The target is a protein from Bacteroidota annotated as a dehydrogenase. Its binding site combines phenylalanine-rich helices and strands with loops bearing polar and charged residues.

The target sequence is: MRTILYILLVCISTSTLTFAQESDKTLVEKTVTYYLDGGTNNDFETLKKAFHTNATMKFISKNGYKEVNALEFFKKVMKPGPKQNRKTKITSIDITGNAAQAKLEIEYETFAFIDYMNLLKVDGEWKVVSKIFYRQQKN

The starting binder is a nanobody, numbered sequentially rather than by an antibody scheme: EVQLVESGGGLVQPGRSLTLSCAASGSTISGYAVGWYRQAPGKQRELVAAIEDDRIYYADSVKGRFTISRDNAKNSIYLQMNSLRPEDTALYYCARAVWDGNPFLYWGQGTQVTVSS

Modelled complex:
Amino acid sequence: MRTILYILLVCISTSTLTFAQESDKTLVEKTVTYYLDGGTNNDFETLKKAFHTNATMKFISKNGYKEVNALEFFKKVMKPGPKQNRKTKITSIDITGNAAQAKLEIEYETFAFIDYMNLLKVDGEWKVVSKIFYRQQKN
Amino acid sequence: EVQLVESGGGLVQPGRSLTLSCAASGSTISGYAVGWYRQAPGKQRELVAAIEDDRIYYADSVKGRFTISRDNAKNSIYLQMNSLRPEDTALYYCARAVWDGNPFLYWGQGTQVTVSS
């Protein structure tokens, strides 16, 4: 009478090293900030960090639809000079997996650019692969 | 490559006039917004005057005294500055919009305007 089975459970706690990782949102913000700061400072090498080599820029000009290679265009037109008097902001970021869109506003005295940036995560880095934009006249 | 070269700056007394000129090369100014900026020591660059299509902008500080004009045939932009004041002392830059695909403007090297007794 009485079978007593004692099970001794030994809990071994293990300490794990937890490394902080940058969120995809923070990484996308960093990528588009290279574009914004590069443009404000007239610094092509900084701006270049934001773009995939094959990135395109597309827009509606007075002569209709235009498409250019983004880095080839910026390399041709960017020149060193005084810091631009403009305000920049990231108005939204939307991320799904390895794809993202960022909306930017770049405000000058009499107009603003509204940029829609499409990004992909390529080899662990977020790159702009397509930019479209609108030039908004200010009242 | 678009290049802009400003000229016509100098030292003048208050109340006098100057005409600034800007010669553009490498591309036409026709069909683009054009303007004049100035930068006083220790200040940010400010837009003084601009032409976009049929619209002309002047900063409040220069309205009635400054006149912007363009000559597309000469690929040139002008700023007539009348009734100059010491506060107009600055480095003056001619500028053109890059065109629809770029968020920043072309600038020249600037021409110095100094208004002093």

All structures and binding changes in this ranked series are computed predictions, not measurements.

The first design changes binder glutamate 52 to glutamine in CDR2 and aspartate 100 to leucine in CDR3. Glu52 forms a salt bridge with target Arg135, and Asp100 rests against target Ser61. For this pair, predicted binding is far lower. No reliable pose emerges, so the loss of charge pairing is only a plausible cause.

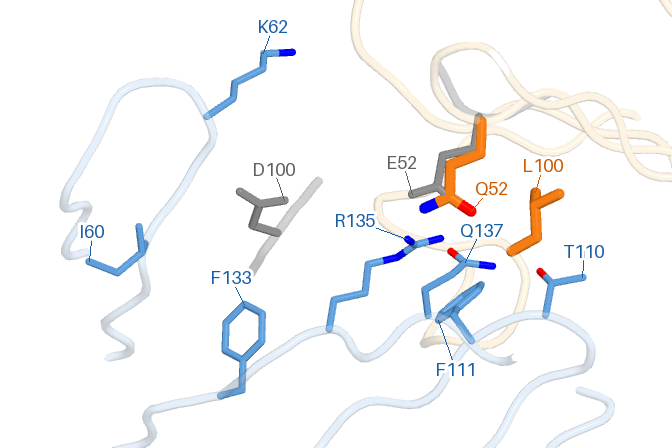
Glutamate 52 to glutamine and aspartate 100 to leucine, overlaid on the earlier pose near target Lys62 and Arg135, with old side chains gray, new ones orange and target residues blue. These views use one predicted model apiece and draw its polar contacts as dashes; some don't hold up in repeat predictions, and the text doesn't count them.

Changing alanine 33 to glutamate alters a CDR1 residue with no stable target contact. The model predicts impaired binding. It cannot place this variant confidently, leaving open whether bulk or charge is responsible.

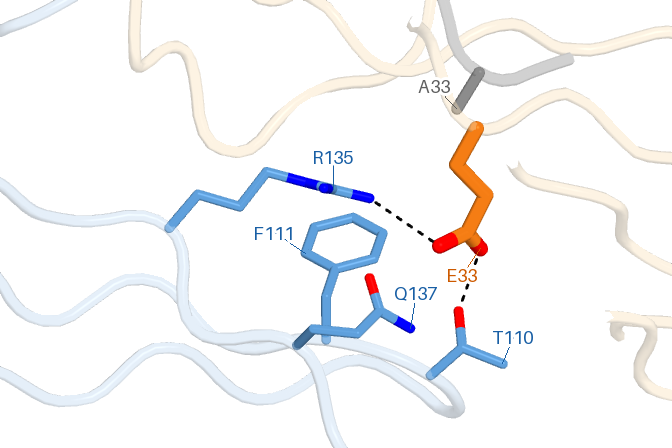
Alanine 33 to glutamate, near target Phe111 and Arg135.

In CDR3, glycine 101 to valine accompanies asparagine 102 to serine. Gly101 has no persistent contact, while Asn102 grazes target Phe113 and Phe133. With both in place, the binder is predicted to far outperform the start, becoming the best design so far. Val101 packs against target Phe133 and Arg135, Ser102 brushes Val77 and Arg135, and the pose shifts, trading backbone hydrogen bonds for new packing. Added nonpolar burial may explain the gain, although neither substitution is tested alone.

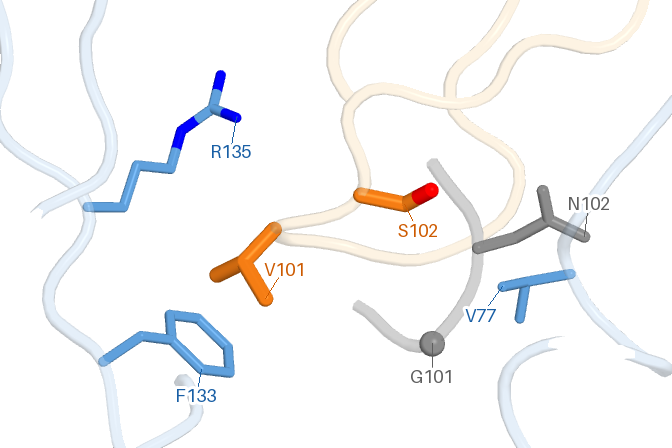
Glycine 101 to valine and asparagine 102 to serine near target Val77, Phe133 and Arg135, with the old binder overlaid on the new pose.

The next design changes aspartate 100 to tyrosine and tyrosine 106 to asparagine, both in CDR3. Asp100 now lies against target Lys62 and hydrogen-bonds to its backbone, while Tyr106 meets target Lys79. The modelled complex seems much more loosely bound. Both replacements make only glancing contact, suggesting that the lost hydrogen bond, packing or both matter.

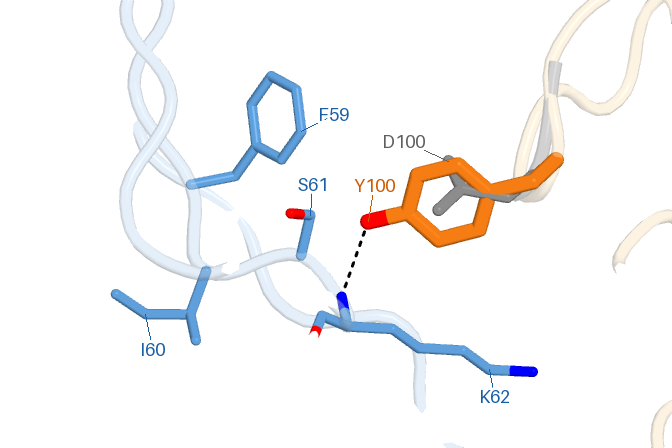
Aspartate 100 to tyrosine, near target Ser61 and Lys62.

Aspartate 100 to glutamate is then paired with proline 103 to glycine. Asp100 engages target Lys62, and Pro103, in CDR3, sits against target Tyr108, Phe111 and Phe113. Predicted binding is about steady, and neither substitution is kept. Glu100 retains packing without the hydrogen bond, and Gly103 only skims the rings. New contact between binder Phe104 and target Gln84 may partly compensate.

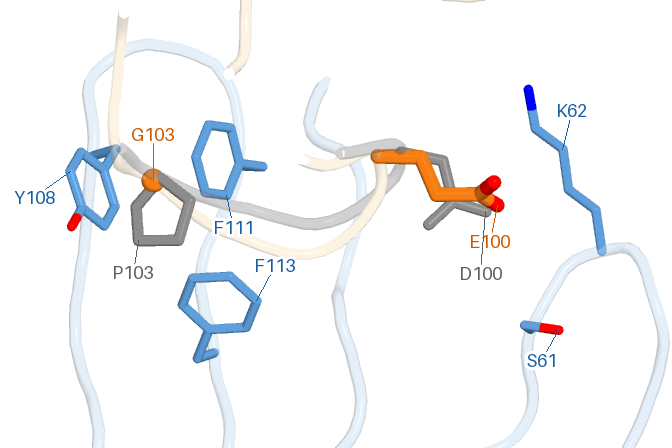
Aspartate 100 to glutamate and proline 103 to glycine, near target Lys62, Tyr108 and Phe111.

Another design combines tryptophan 99 to aspartate with proline 103 to glycine. Trp99, in CDR3, contacts target Phe59, Phe73 and Val77, while Pro103 meets its aromatic cluster. The model predicts improved binding, and both substitutions are carried forward. Both new residues touch the target only lightly, but binder Val101 and Ser102 gain packing against target Phe73. Removing the bulky indole may let these neighbours settle closer.

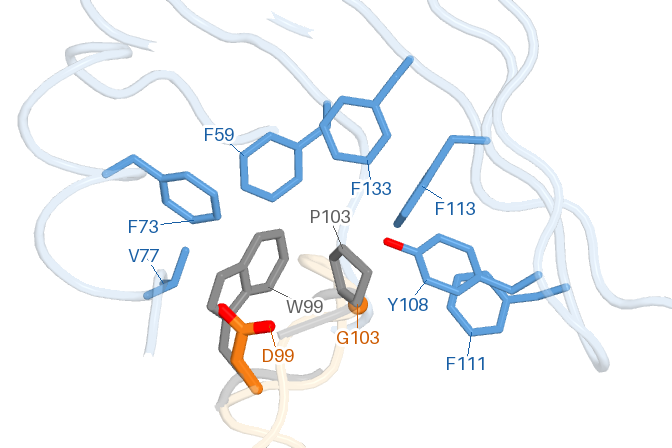
Tryptophan 99 to aspartate and proline 103 to glycine, near target Phe59, Phe73 and Phe111.

From there, alanine 97 to proline joins glycine 103 to proline in CDR3. Ala97 has no lasting target contact, and Gly103 grazes the aromatic cluster. This binder is predicted to underperform the best design so far. Pro103 regains its packing and Pro97 stays out of contact, but binder Asp53 loses a salt bridge to target Lys62. The added backbone constraint may distort the loop.

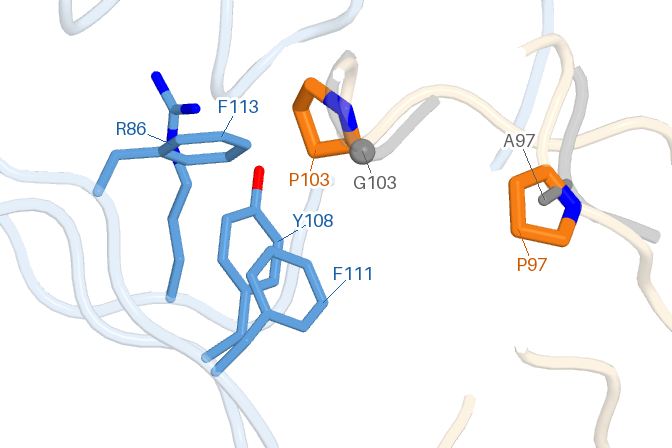
Alanine 97 to proline and glycine 103 to proline, with target Tyr108, Phe111 and Phe113.

Tyrosine 57 to phenylalanine removes the hydroxyl from a CDR2 ring lying against target Thr110. The modelled complex seems about as tightly bound, and tyrosine stays. Phe57 makes the same contact, suggesting that the hydroxyl contributes little.

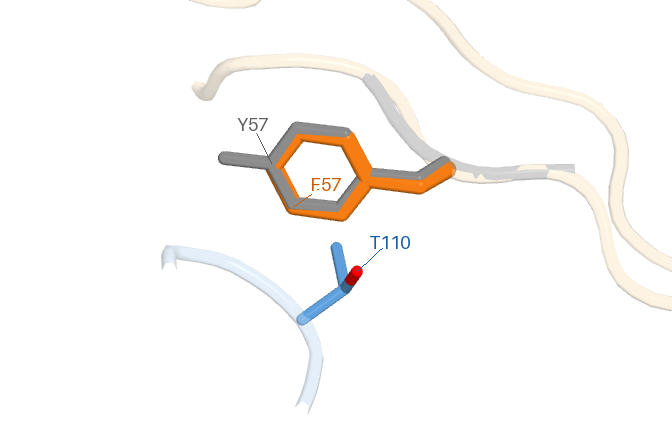
Tyrosine 57 to phenylalanine, beside target Thr110.

Glycine 103 to proline is next made alone, replacing a residue that skims target Gln84, Tyr108, Phe111 and Phe113. Predicted binding is higher, making this the best design so far. Pro103 packs against the aromatic rings, which probably suit its compact nonpolar surface, and binder Glu52 gains a hydrogen bond to target Gln137. The comparison also points to Asp99 as the source of the earlier gain, and to Pro97 as the source of the loss that follows it.

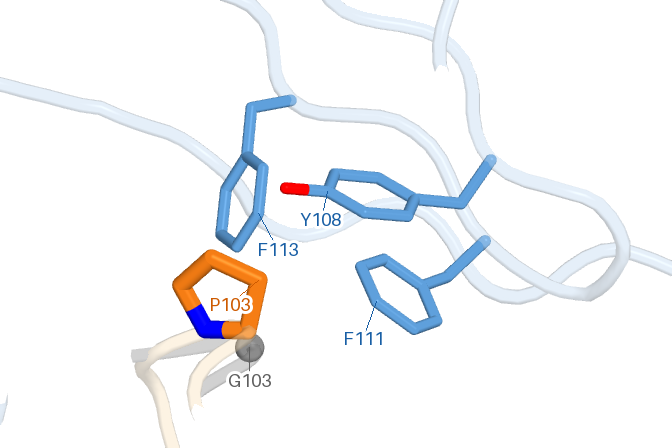
Glycine 103 to proline, beside target Tyr108, Phe111 and Phe113.

Tyrosine 57 to serine is combined with valine 101 to phenylalanine. Tyr57 contacts target Thr110, and Val101 now meets target Phe59, Ser61 and Phe133. The model predicts severely impaired binding. Ser57 scarcely reaches Thr110, while Phe101 exchanges Ser61 for target Phe73. Lost ring packing, excess bulk at position 101 or both could be responsible.

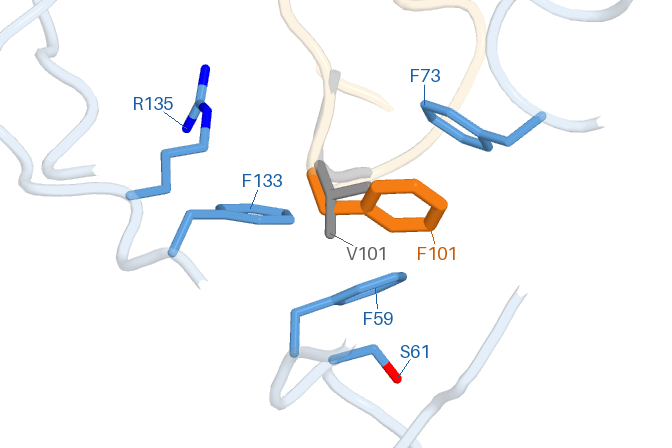
Valine 101 to phenylalanine, near target Phe59, Phe73 and Phe133.

Within CDR3, phenylalanine 104 to valine accompanies leucine 105 to tyrosine. Phe104 lies against target Phe74, Val77 and Met78, whereas Leu105 brushes target Lys79. The binder is predicted to fall far short of the best design so far. Val104 keeps only Val77, and Tyr105 makes marginal contacts, so valine is probably too short to cover this hydrophobic patch.

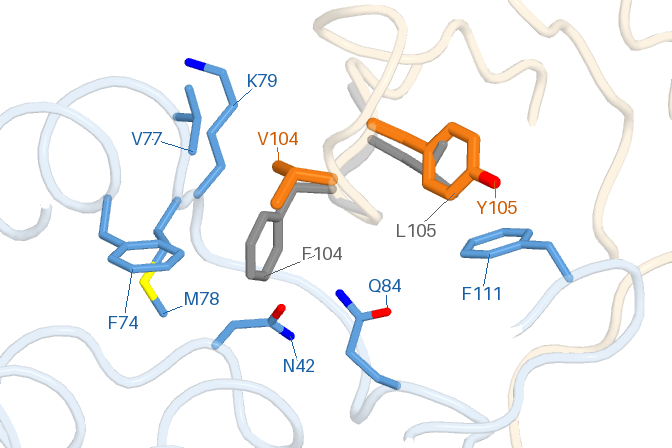
Phenylalanine 104 to valine and leucine 105 to tyrosine, near target Phe74, Val77, Met78 and Lys79.

In the same loop, valine 98 to tryptophan joins tyrosine 106 to methionine. Both original residues contact target Lys79, and Val98 also meets target Val77. The computed complex seems far more loosely bound. Trp98 additionally reaches target Lys76, but Met106 has no stable contact. The tyrosine's packing against the lysine may be missed, or the indole may fit poorly.

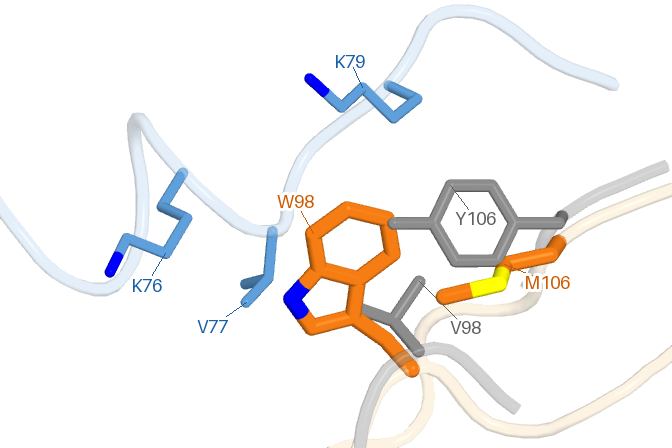
Valine 98 to tryptophan and tyrosine 106 to methionine, near target Lys76, Val77 and Lys79.

Valine 101 to tryptophan is paired with serine 102 to leucine. Val101 touches target Phe59, Ser61 and Phe133, and Ser102 touches target Phe73. Predicted binding is much lower. Trp101 extends to target Lys62 and Leu102 to Phe113 and Phe133, but binder Asp100 loses its hold on Lys62, and Glu52 its hydrogen bond to Gln137. The extra bulk appears to displace polar contacts.

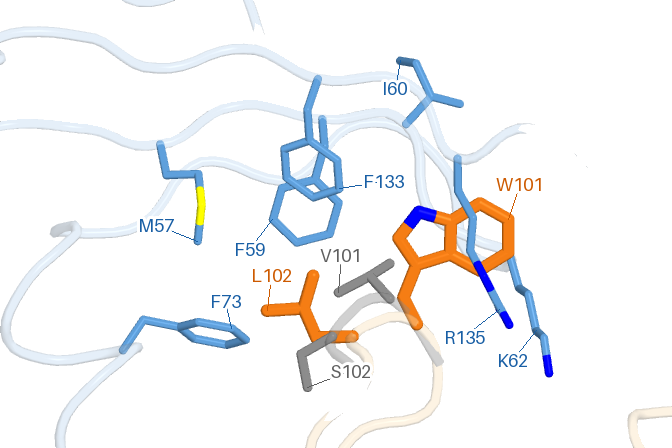
Valine 101 to tryptophan and serine 102 to leucine, near target Phe59, Lys62, Phe73 and Phe133.

Tyrosine 57 to serine also appears with phenylalanine 104 to histidine, replacing the rings that contact target Thr110 and the Phe74 patch, respectively. The model predicts weakened binding. Ser57 again hardly meets Thr110, and His104 keeps target Val77 and Met78 but loses Phe74. A smaller, more polar ring probably suits this patch less well, although serine may share the cost.

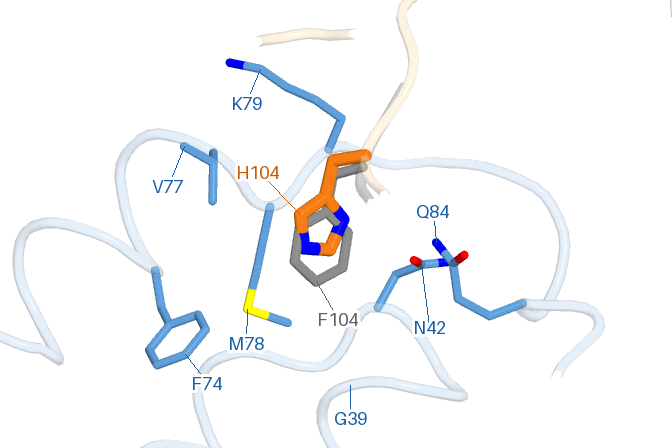
Phenylalanine 104 to histidine, near target Phe74, Val77 and Met78.

Glutamate 52 to lysine reverses the charge of the residue engaging target Arg135 and Gln137. The binder is predicted to underperform the best design so far. Lys52 loses both interactions and sits near target Lys62, whose contacts with binder Asp53 and Asp100 also disappear. Lost charge pairing and repulsion are the likely causes.

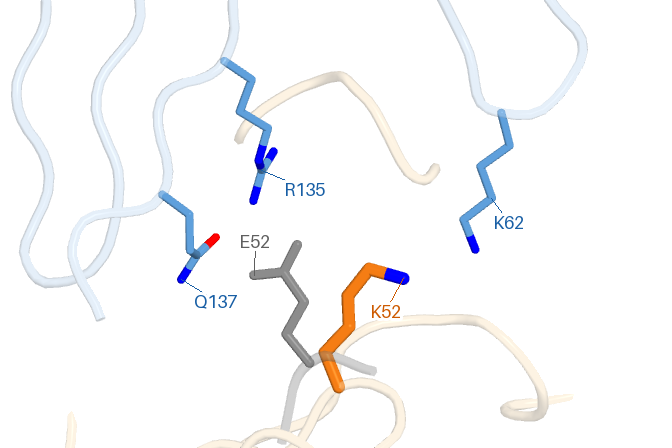
Glutamate 52 to lysine, near target Lys62, Arg135 and Gln137.

Phenylalanine 104 to methionine and tyrosine 106 to methionine replace the rings resting on the target's Phe74 patch and Lys79. The modelled complex seems much less tightly bound. Met104 retains target Val77 and Met78 but misses Phe74, while neither Met106 nor binder Val98 holds Lys79. Flexible nonpolar chains appear to be poor substitutes for this pair of rings.

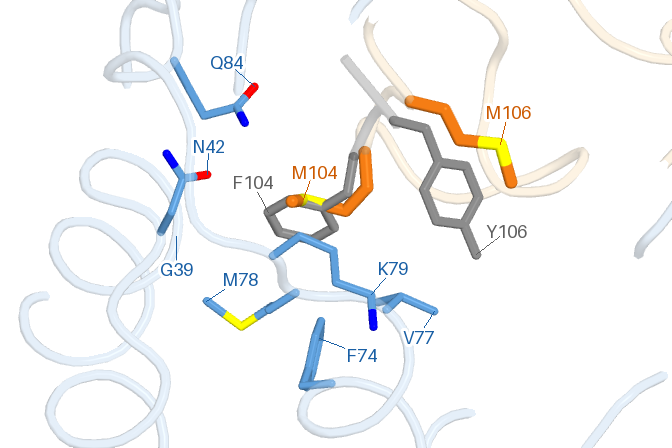
Phenylalanine 104 to methionine and tyrosine 106 to methionine, near target Phe74, Met78 and Lys79.

The best design overall carries tryptophan 99 to aspartate, glycine 101 to valine and asparagine 102 to serine, with Pro103 restored. Its interface is confidently modelled, and its predicted binding is far better than that of the start.

Its sequence is: EVQLVESGGGLVQPGRSLTLSCAASGSTISGYAVGWYRQAPGKQRELVAAIEDDRIYYADSVKGRFTISRDNAKNSIYLQMNSLRPEDTALYYCARAVDDVSPFLYWGQGTQVTVSS

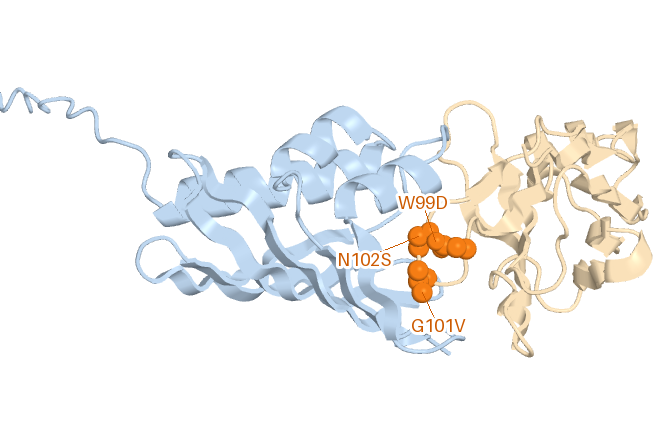
The whole final complex, with the target pale blue, the binder pale orange and side chains differing from the start as orange spheres.

Against this target, the predictions favor a CDR3 that covers the nonpolar surface with well-fitted side chains: valine at 101 against target Phe59 and Phe133, proline at 103 against Tyr108, Phe111 and Phe113, phenylalanine at 104 against Phe74, Val77 and Met78, and tyrosine at 106 against Lys79. Aspartate is preferred to tryptophan at 99, serine suits 102, and either tyrosine or phenylalanine serves at 57. Around this core, they favor acidic binder residues, with Glu52 facing target Arg135, and Asp53 and Asp100 facing target Lys62. They disfavor lysine at 52, glutamate at 33 and proline at 97. Less certainly, because the evidence comes from paired substitutions, they also disfavor large side chains at 98 and 100 to 102, and replacing the six-membered rings at 57, 104 and 106.